# Fitting a nanobody to a polyketide cyclase

How do you cover a largely oily site without stranding the polar groups scattered through it? That is the problem posed by this polyketide cyclase from Gammaproteobacteria, whose helices, strands and loops mix aromatic and aliphatic side chains with a few charged ones.

Target sequence: MLVFEHDFEVSALVVWRVIGTPNRVDWVPGVESCDLDGNVRTLDLPGAGTIQERIVTLDSEAYRLVYQCISSPMPLEHHEASMQLMVIAPNRCQLRWQAEIRPTAFEPFLQDSMQGALQQLLEVVAKEAASVTD

Starting nanobody: QVQLVESGGGMVQPGGSLRLSCAASGFKISKYLMSWVRRAPGKGPEWVSYIVGDDGSTDYADSVKGRFTISRDNAKNTLYLQMNSLKPEDTALYYCARFIFSPLSALASIWGQGTQVTVSS

Here is the predicted structure of the unmutated complex.
């Protein structure tokens, strides 16, 4: 199981506007667009076709998102991920981002992609925070 | 610049063999999950096989298991697909792919232009 944790020096609401919007993918490297229909999002990747993911949990009161890949061009046996924000202070929160994937041979590749995306998320959250200042 | 160039396709009779090659440039295939994907006429892409860059483990689609073998030569930066006991249903455009996992487990991939395999009498 992969686990990433990061402390943001912004409110949980600011971070949640980015990660708590399931079809918002400007922070996700390699994804061109995302359409959400009900609880299934369809991700468009240039040259790779489309991938579908089910939003299992979207709880904006608890700051919790759980999602599963349900269709991809690769033979995934299992994938489930969660993003959880924990409020530390009015302008500080912690993200815990977890993922499980099978076959486990895929874990190092998913780990690398999640680490890269975390860096882009920091940049997008910083821009989001700047745009909401009074 | 990342580039994948497939070769080795052609016309072959049922029961015959072909060996496909995929020359990679701009990256080391030993660092990535590399795959063969095929597209038959009128159908969407079908995954055929993968090889894990780290430990060299492989897997195959049920339709080709026992007949096809994926391999690589890291020194030549080249991926191979040995195809034996070919059937008419193996007729397709075969692509080499480098797969990169999205953080959402959506795969981003880079494809070559493909090499045609035609199995007919």
């Amino acid at each position: 199981m992969l686990v990433f944790e990061h402390d943001f020096e912004v409110s949980a609401l600011v971070v949640w506007r980015v990660i708590g919007t399931p079809n918002r993918v400007d922070w996700v490297p390699g994804v061109e667009s995302c359409d959400l229909d009900g609880n299934v999002r369809t991700l468009d990747l240039p040259g790779a076709g489309t991938i579908q993911e089910r939003i299992v949990t979207l709880d904006s009161e608890a700051y919790r998102l759980v999602y599963q890949c349900i269709s991809s061009p690769m033979p995934l046996e299992h994938h489930e991920a969660s993003m959880q924000l924990m409020v530390i202070a009015p302008n500080r929160c912690q993200l815990r981002w977890q993922a499980e994937i099978r076959p486990t041979a895929f874990e190092p590749f998913l780990q690398d992609s999640m680490q890269g995306a975390l860096q882009q998320l920091l940049e997008v959250v910083a821009k989001e925070a700047a745009s909401v200042t009074d | 610049q990342v580039q994948l160039v497939e070769s080795g396709g052609g016309m072959v009779q049922p029961g015959g063999s072909l060996r496909l090659s995929c020359a990679a440039s701009g990256f080391k295939i030993s660092k990535y999950l590399m795959s063969w994907v095929r597209r038959a006429p009128g159908k969407g892409p079908e995954w055929v096989s993968y090889i894990v860059g780290d430990d060299g483990s492989t897997d195959y689609a049920d339709s080709v298991k026992g007949r096809f073998t994926i391999s690589r030569d890291n020194a030549k930066n080249t991926l191979y697909l040995q195809m034996n006991s070919l059937k008419p249903e193996d007729t397709a455009l075969y692509y080499c792919a480098r797969f990169i996992f999205s953080p959402l487990s959506a795969l981003a991939s880079i494809w070559g232009q493909g090499t045609q395999v035609t199995v007919s009498s």

All structures and binding outcomes here are computed predictions, not measurements. Numbering runs sequentially along each chain, without an antibody scheme. Each round mutates the best binder so far, called the reference, and only improvements carry forward.

## CDR2 and the CDR3 loop

Round 1. Is Y50->D worth making in the binder?

Prediction: Probably not; binding is expected to fall. In CDR2, Y50 rests against target P75 and F106, whereas the aspartate variant cannot be placed reliably. A short, charged side chain is probably a poor substitute for a ring on this nonpolar patch.

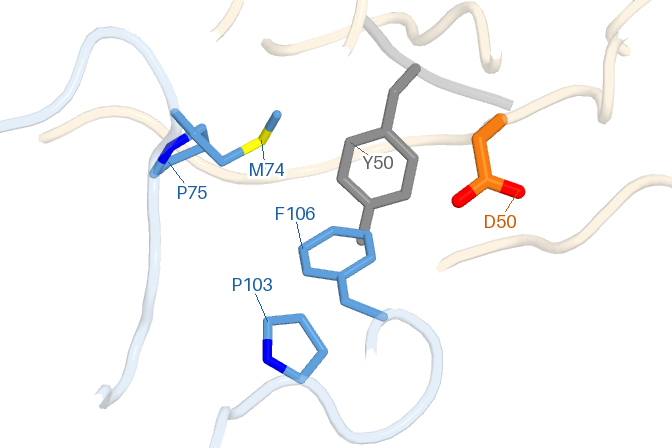
Y50->D beside target M74, P75 and F106, with the old side chain gray, the new one orange and target residues blue. Each close-up shows one of several predicted models, with close polar atoms joined by dashes; the text counts only contacts that most of the models share.

Round 2. How does A106->R alter recognition of the target?

Prediction: Recognition worsens. A106 in CDR3 only grazes target I51 and E53, and with arginine no dependable binding arrangement emerges. The nearby glutamate might seem to invite a positive charge, but there may be too little room for so long a side chain.

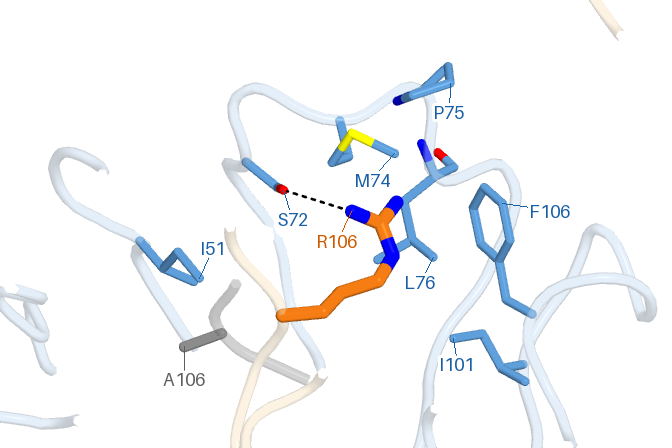
A106->R with target I51, M74, L76 and F106.

Round 3. Does S57->W make the binder less effective?

Prediction: No, about equally effective. S57 in CDR2 has no lasting target contact. Tryptophan reaches target A105, and binder L104 picks up target L43, but this extra packing apparently adds little. Serine stays.

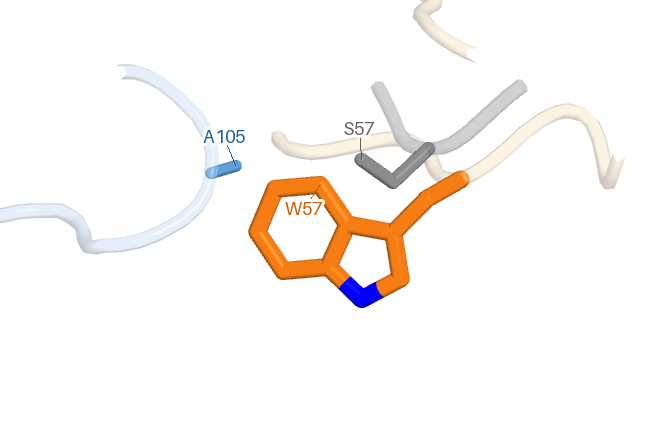
S57->W beside target A105.

Round 4. Which binds more strongly, L107->F or the reference?

Prediction: Neither; they look equivalent. L107 in CDR3 lies against target M74, and phenylalanine extends that contact to L76 and F106. Binder S109 gains a backbone hydrogen bond with target A48, while binder S102 loses its bond to target S113. The changes may cancel, and leucine stays.

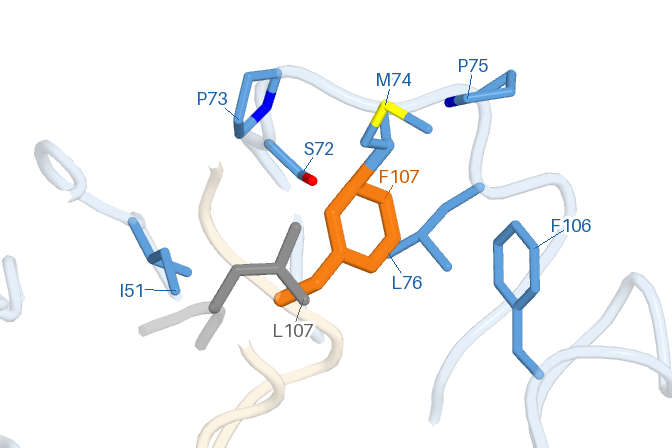
L107->F among target M74, L76 and F106.

Round 5. Does the F101->R variant bind less well than the reference?

Prediction: Yes, less well. F101 in CDR3 nestles among target I101, F106, F109 and L110, with a backbone hydrogen bond to target S113. Arginine leaves the binder's placement uncertain, plausibly because burying a charge in that hydrophobic cluster is costly.

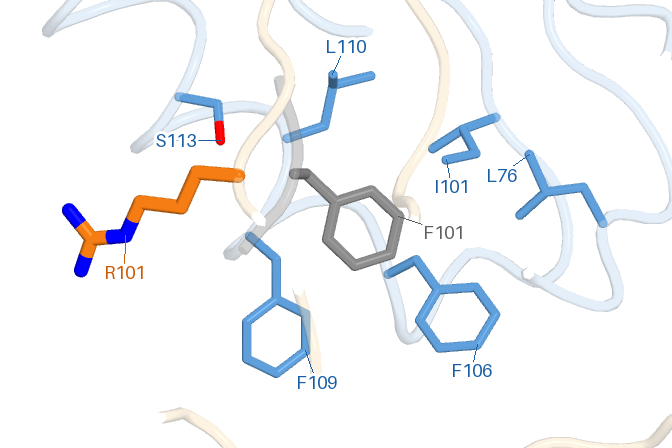
F101->R with target I101, F106, F109, L110 and S113.

Round 6. Suppose S105->G were present. Would this be a poorer binder?

Prediction: No, a better one. S105 in CDR3 hydrogen-bonds to target E53. Glycine gives that up and only brushes target E53, C69, L76, H79 and L110, while binder L104 gains packing against target L43. Removing the side chain may let the loop settle more comfortably, outweighing the lost bond. This variant becomes the reference.

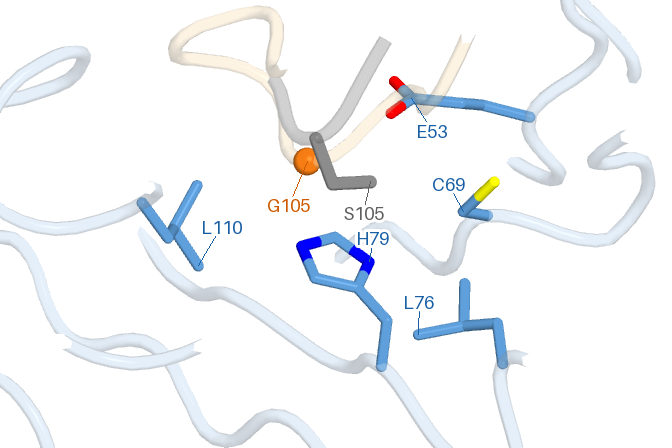
S105->G with target E53, C69, L76, H79 and L110.

## Across the three CDRs

Round 7. Is there anything to gain from K31->G?

Prediction: Not for binding; little change is expected. Lysine and glycine alike make only glancing contact with target F109 from CDR1. Binder A106 loses packing with target I51, and binder L107 with target L76, at no evident cost. Lysine stays.

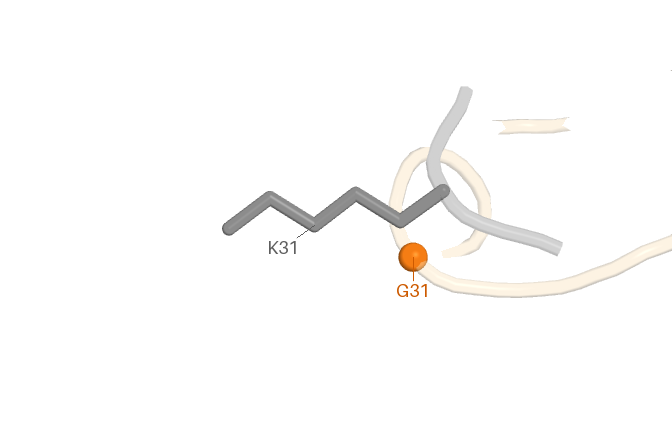
K31->G, with no target residue close enough to be drawn.

Round 8. What does Y50->T do to recognition?

Prediction: Recognition becomes far worse. Y50 leans on target F106 in the reference, and the threonine variant finds no reliable fit. Threonine is uncharged, so aspartate's charge is probably not the whole story in round 1. Both mutations remove the ring's reach and broad packing surface.

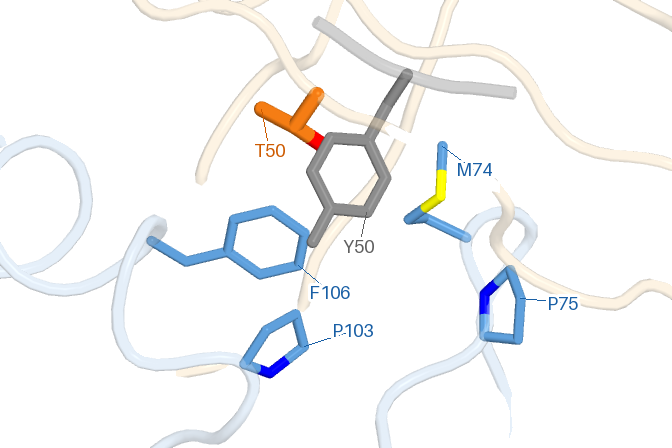
Y50->T beside target M74, P75 and F106.

Round 9. Does F101->M + P103->A + A106->G render the binder less effective?

Prediction: No, more effective. Within CDR3, methionine keeps the ring's contacts with target F106 and F109 and the backbone bond to S113. It also reaches target I101 and L110, which phenylalanine no longer does in this reference. Binder A103 retains target S113 but gives up proline's contacts with V28, M114 and A117. Binder G106 loses alanine's packing with target I51 and backbone bond to E53, merely skimming I51, C69 and L76.

Binder S109 also gains a backbone bond with target A48. A slimmer, more flexible loop may seat better, but no single mutation can take the credit. All three carry forward.

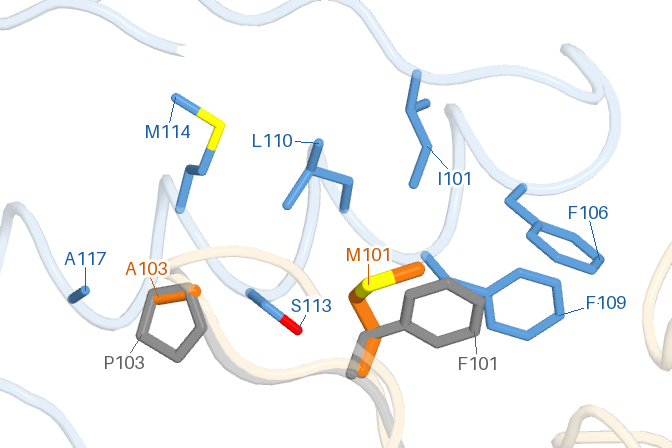
F101->M + P103->A with target F106, F109, L110, S113 and M114.

Round 10. Rank L33->Y + Y50->W + G105->E against the reference: which binds more strongly?

Prediction: The reference, by a wide margin. Its L33 in CDR1 meets target F106 and F109, its Y50 meets target M74 and F106, and its G105 sits near target E53. The variant has no trustworthy placement. Larger rings may crowd the interface, or glutamate may repel target E53, but these effects cannot be separated.

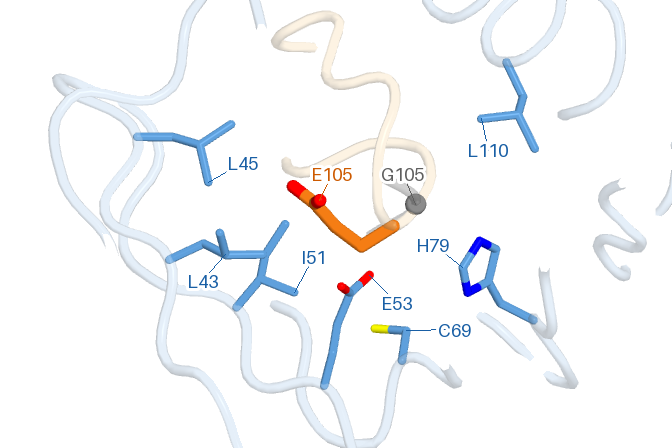
G105->E with target I51, E53, C69 and H79.

## The CDR3 return and the framework

Round 11. On the present reference, does L107->F bind less well?

Prediction: Yes, less well. Leucine already touches target M74 and F106. Phenylalanine adds target L76, and framework P45 gains target P75. However, binder L33 and M101 lose target F106, and binder W47 loses target P75. The ring may displace its neighbours in the remodelled loop. Since the same mutation is neutral in round 4, its effect depends on the surrounding sequence.

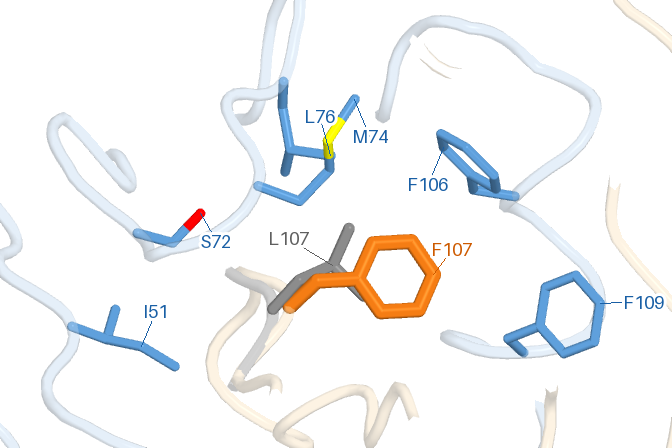
L107->F with target M74, L76, F106 and F109.

Round 12. Suppose the binder carried S109->R. Would binding suffer?

Prediction: No, it is about as good as before. This CDR3 position keeps its backbone bond with target A48. Arginine also lies against target P73 and hydrogen-bonds to its backbone, but the cost of ordering a long side chain may offset that. It is not kept.

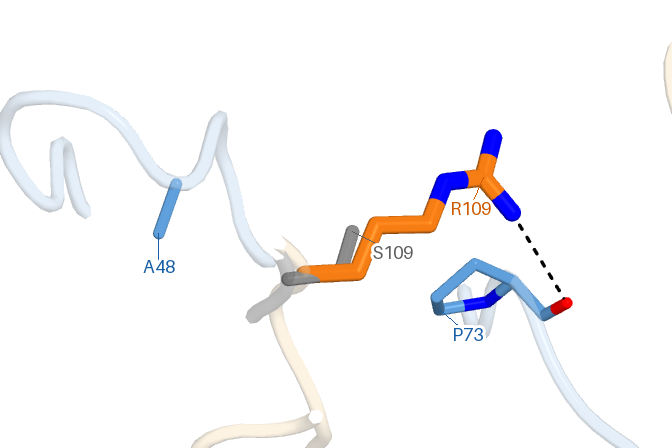
S109->R beside target A48 and P73.

Round 13. Would L107->W be worthwhile?

Prediction: Not for binding, which should stay about the same. Tryptophan keeps leucine's contacts with target M74 and F106, adding L76, F109 and a backbone hydrogen bond to target S72. Meanwhile binder W47 loses target M74, and binder M101 loses target F106. The trade appears even, so bulk alone cannot explain round 11. Leucine remains.

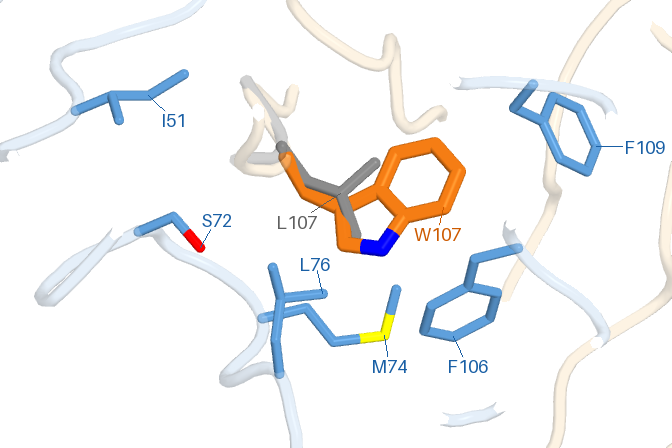
L107->W with target S72, M74, L76, F106 and F109.

Round 14. How does S109->A change the way the binder recognises the target?

Prediction: Recognition improves. The bond with target A48 survives, since it joins backbone to backbone. Framework V37 and P45 gain target M74, and P45 also reaches target P75, while binder L33 loses target F106 and binder W47 loses target P75. Dropping the hydroxyl may allow a favourable shift, though the local contacts do not explain the gain. A109 joins the reference.

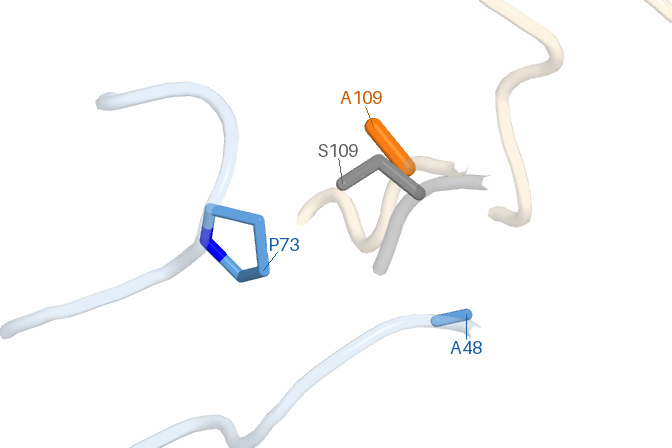
S109->A beside target A48 and P73.

## Facing the target's aromatic helix

Round 15. Does F99->L leave the binder less effective?

Prediction: No, more effective. Leucine touches target M74 and F106 from the base of CDR3, just as phenylalanine does. Binder A108 gains target L45, while binder P45 loses target M74. The smaller hydrophobe may fill the same role while giving the loop room to settle. L99 is kept.

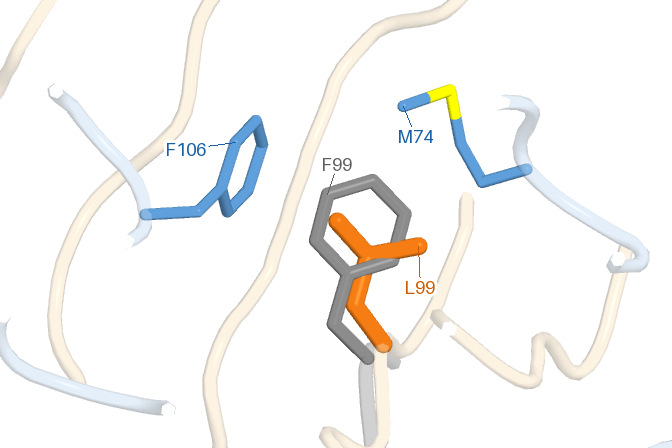
F99->L with target M74 and F106.

Round 16. Between M101->I and the reference, which binds more strongly?

Prediction: The reference. Isoleucine preserves packing with target F109 and L110 and the backbone bond to S113, but loses methionine's contacts with target I101 and F106. Shorter and branched near the backbone, it probably cannot reach across the cluster. Being hydrophobic seems insufficient here.

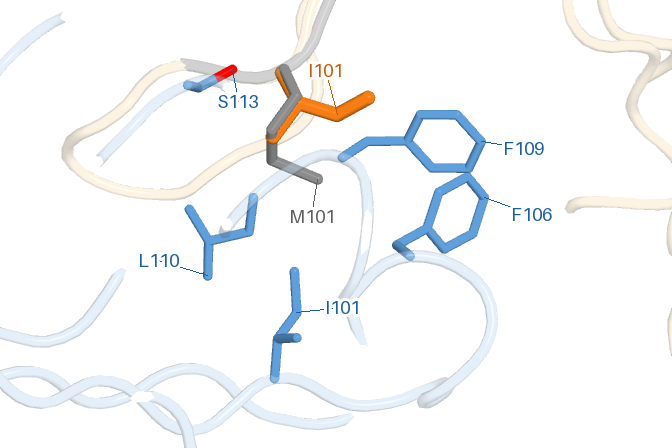
M101->I among target I101, F106, F109 and L110.

Round 17. Does the V52->R variant bind less well than the reference?

Prediction: No, about as well. Like valine, arginine rests against target F109 from CDR2, and it adds a salt bridge with target D112. Such pairs often yield little because both charges must shed water, which may be the case here. Valine stays.

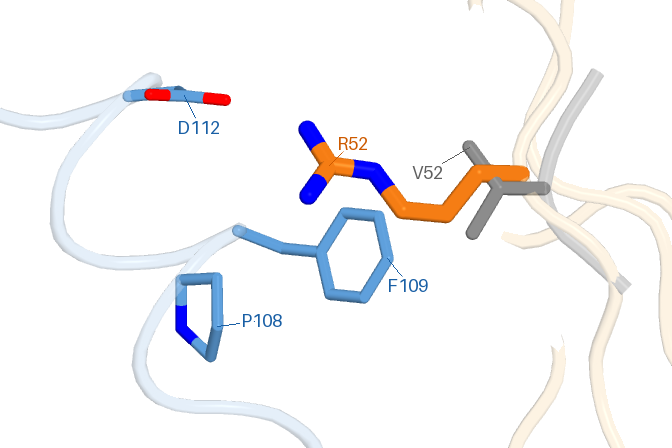
V52->R with target P108, F109 and D112.

## The whole interface

The best design carries F99->L + F101->M + P103->A + S105->G + A106->G + S109->A, all in CDR3, and is predicted to bind far better than the starting nanobody.

Final sequence: QVQLVESGGGMVQPGGSLRLSCAASGFKISKYLMSWVRRAPGKGPEWVSYIVGDDGSTDYADSVKGRFTISRDNAKNTLYLQMNSLKPEDTALYYCARLIMSALGGLAAIWGQGTQVTVSS

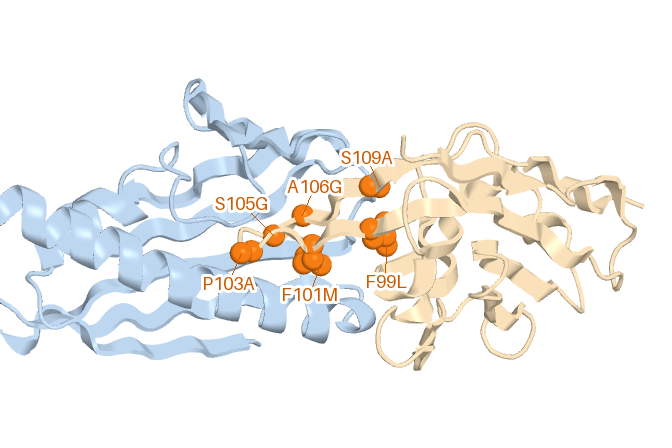
The final complex, with the target pale blue, the binder pale orange and side chains that differ from the start as orange spheres.

The predictions favour well-fitted hydrophobic side chains around target M74, F106 and F109. On the binder, that means tyrosine at 50, leucine at 99 and 107, and a long, flexible nonpolar residue at 101, where methionine outperforms isoleucine. Binder L104 covers target W27, V28, L43 and Y67, while framework V37, P45, W47 and W111 surround the target's P73 to P75 stretch.

They also favour small residues between the binder's anchors: glycine at 105, and alanine at 109, whose backbone pairs with target A48. Binder A103 and G106 fit this pattern, though they are tested only in combination.

For predicted binding, avoid short polar replacements for binder Y50 and arginine at binder positions 101 or 106. Larger rings at 107 and extra contacts from 52 or 57 bring no expected gain, so weigh each new contact against what the rest of the interface gives up.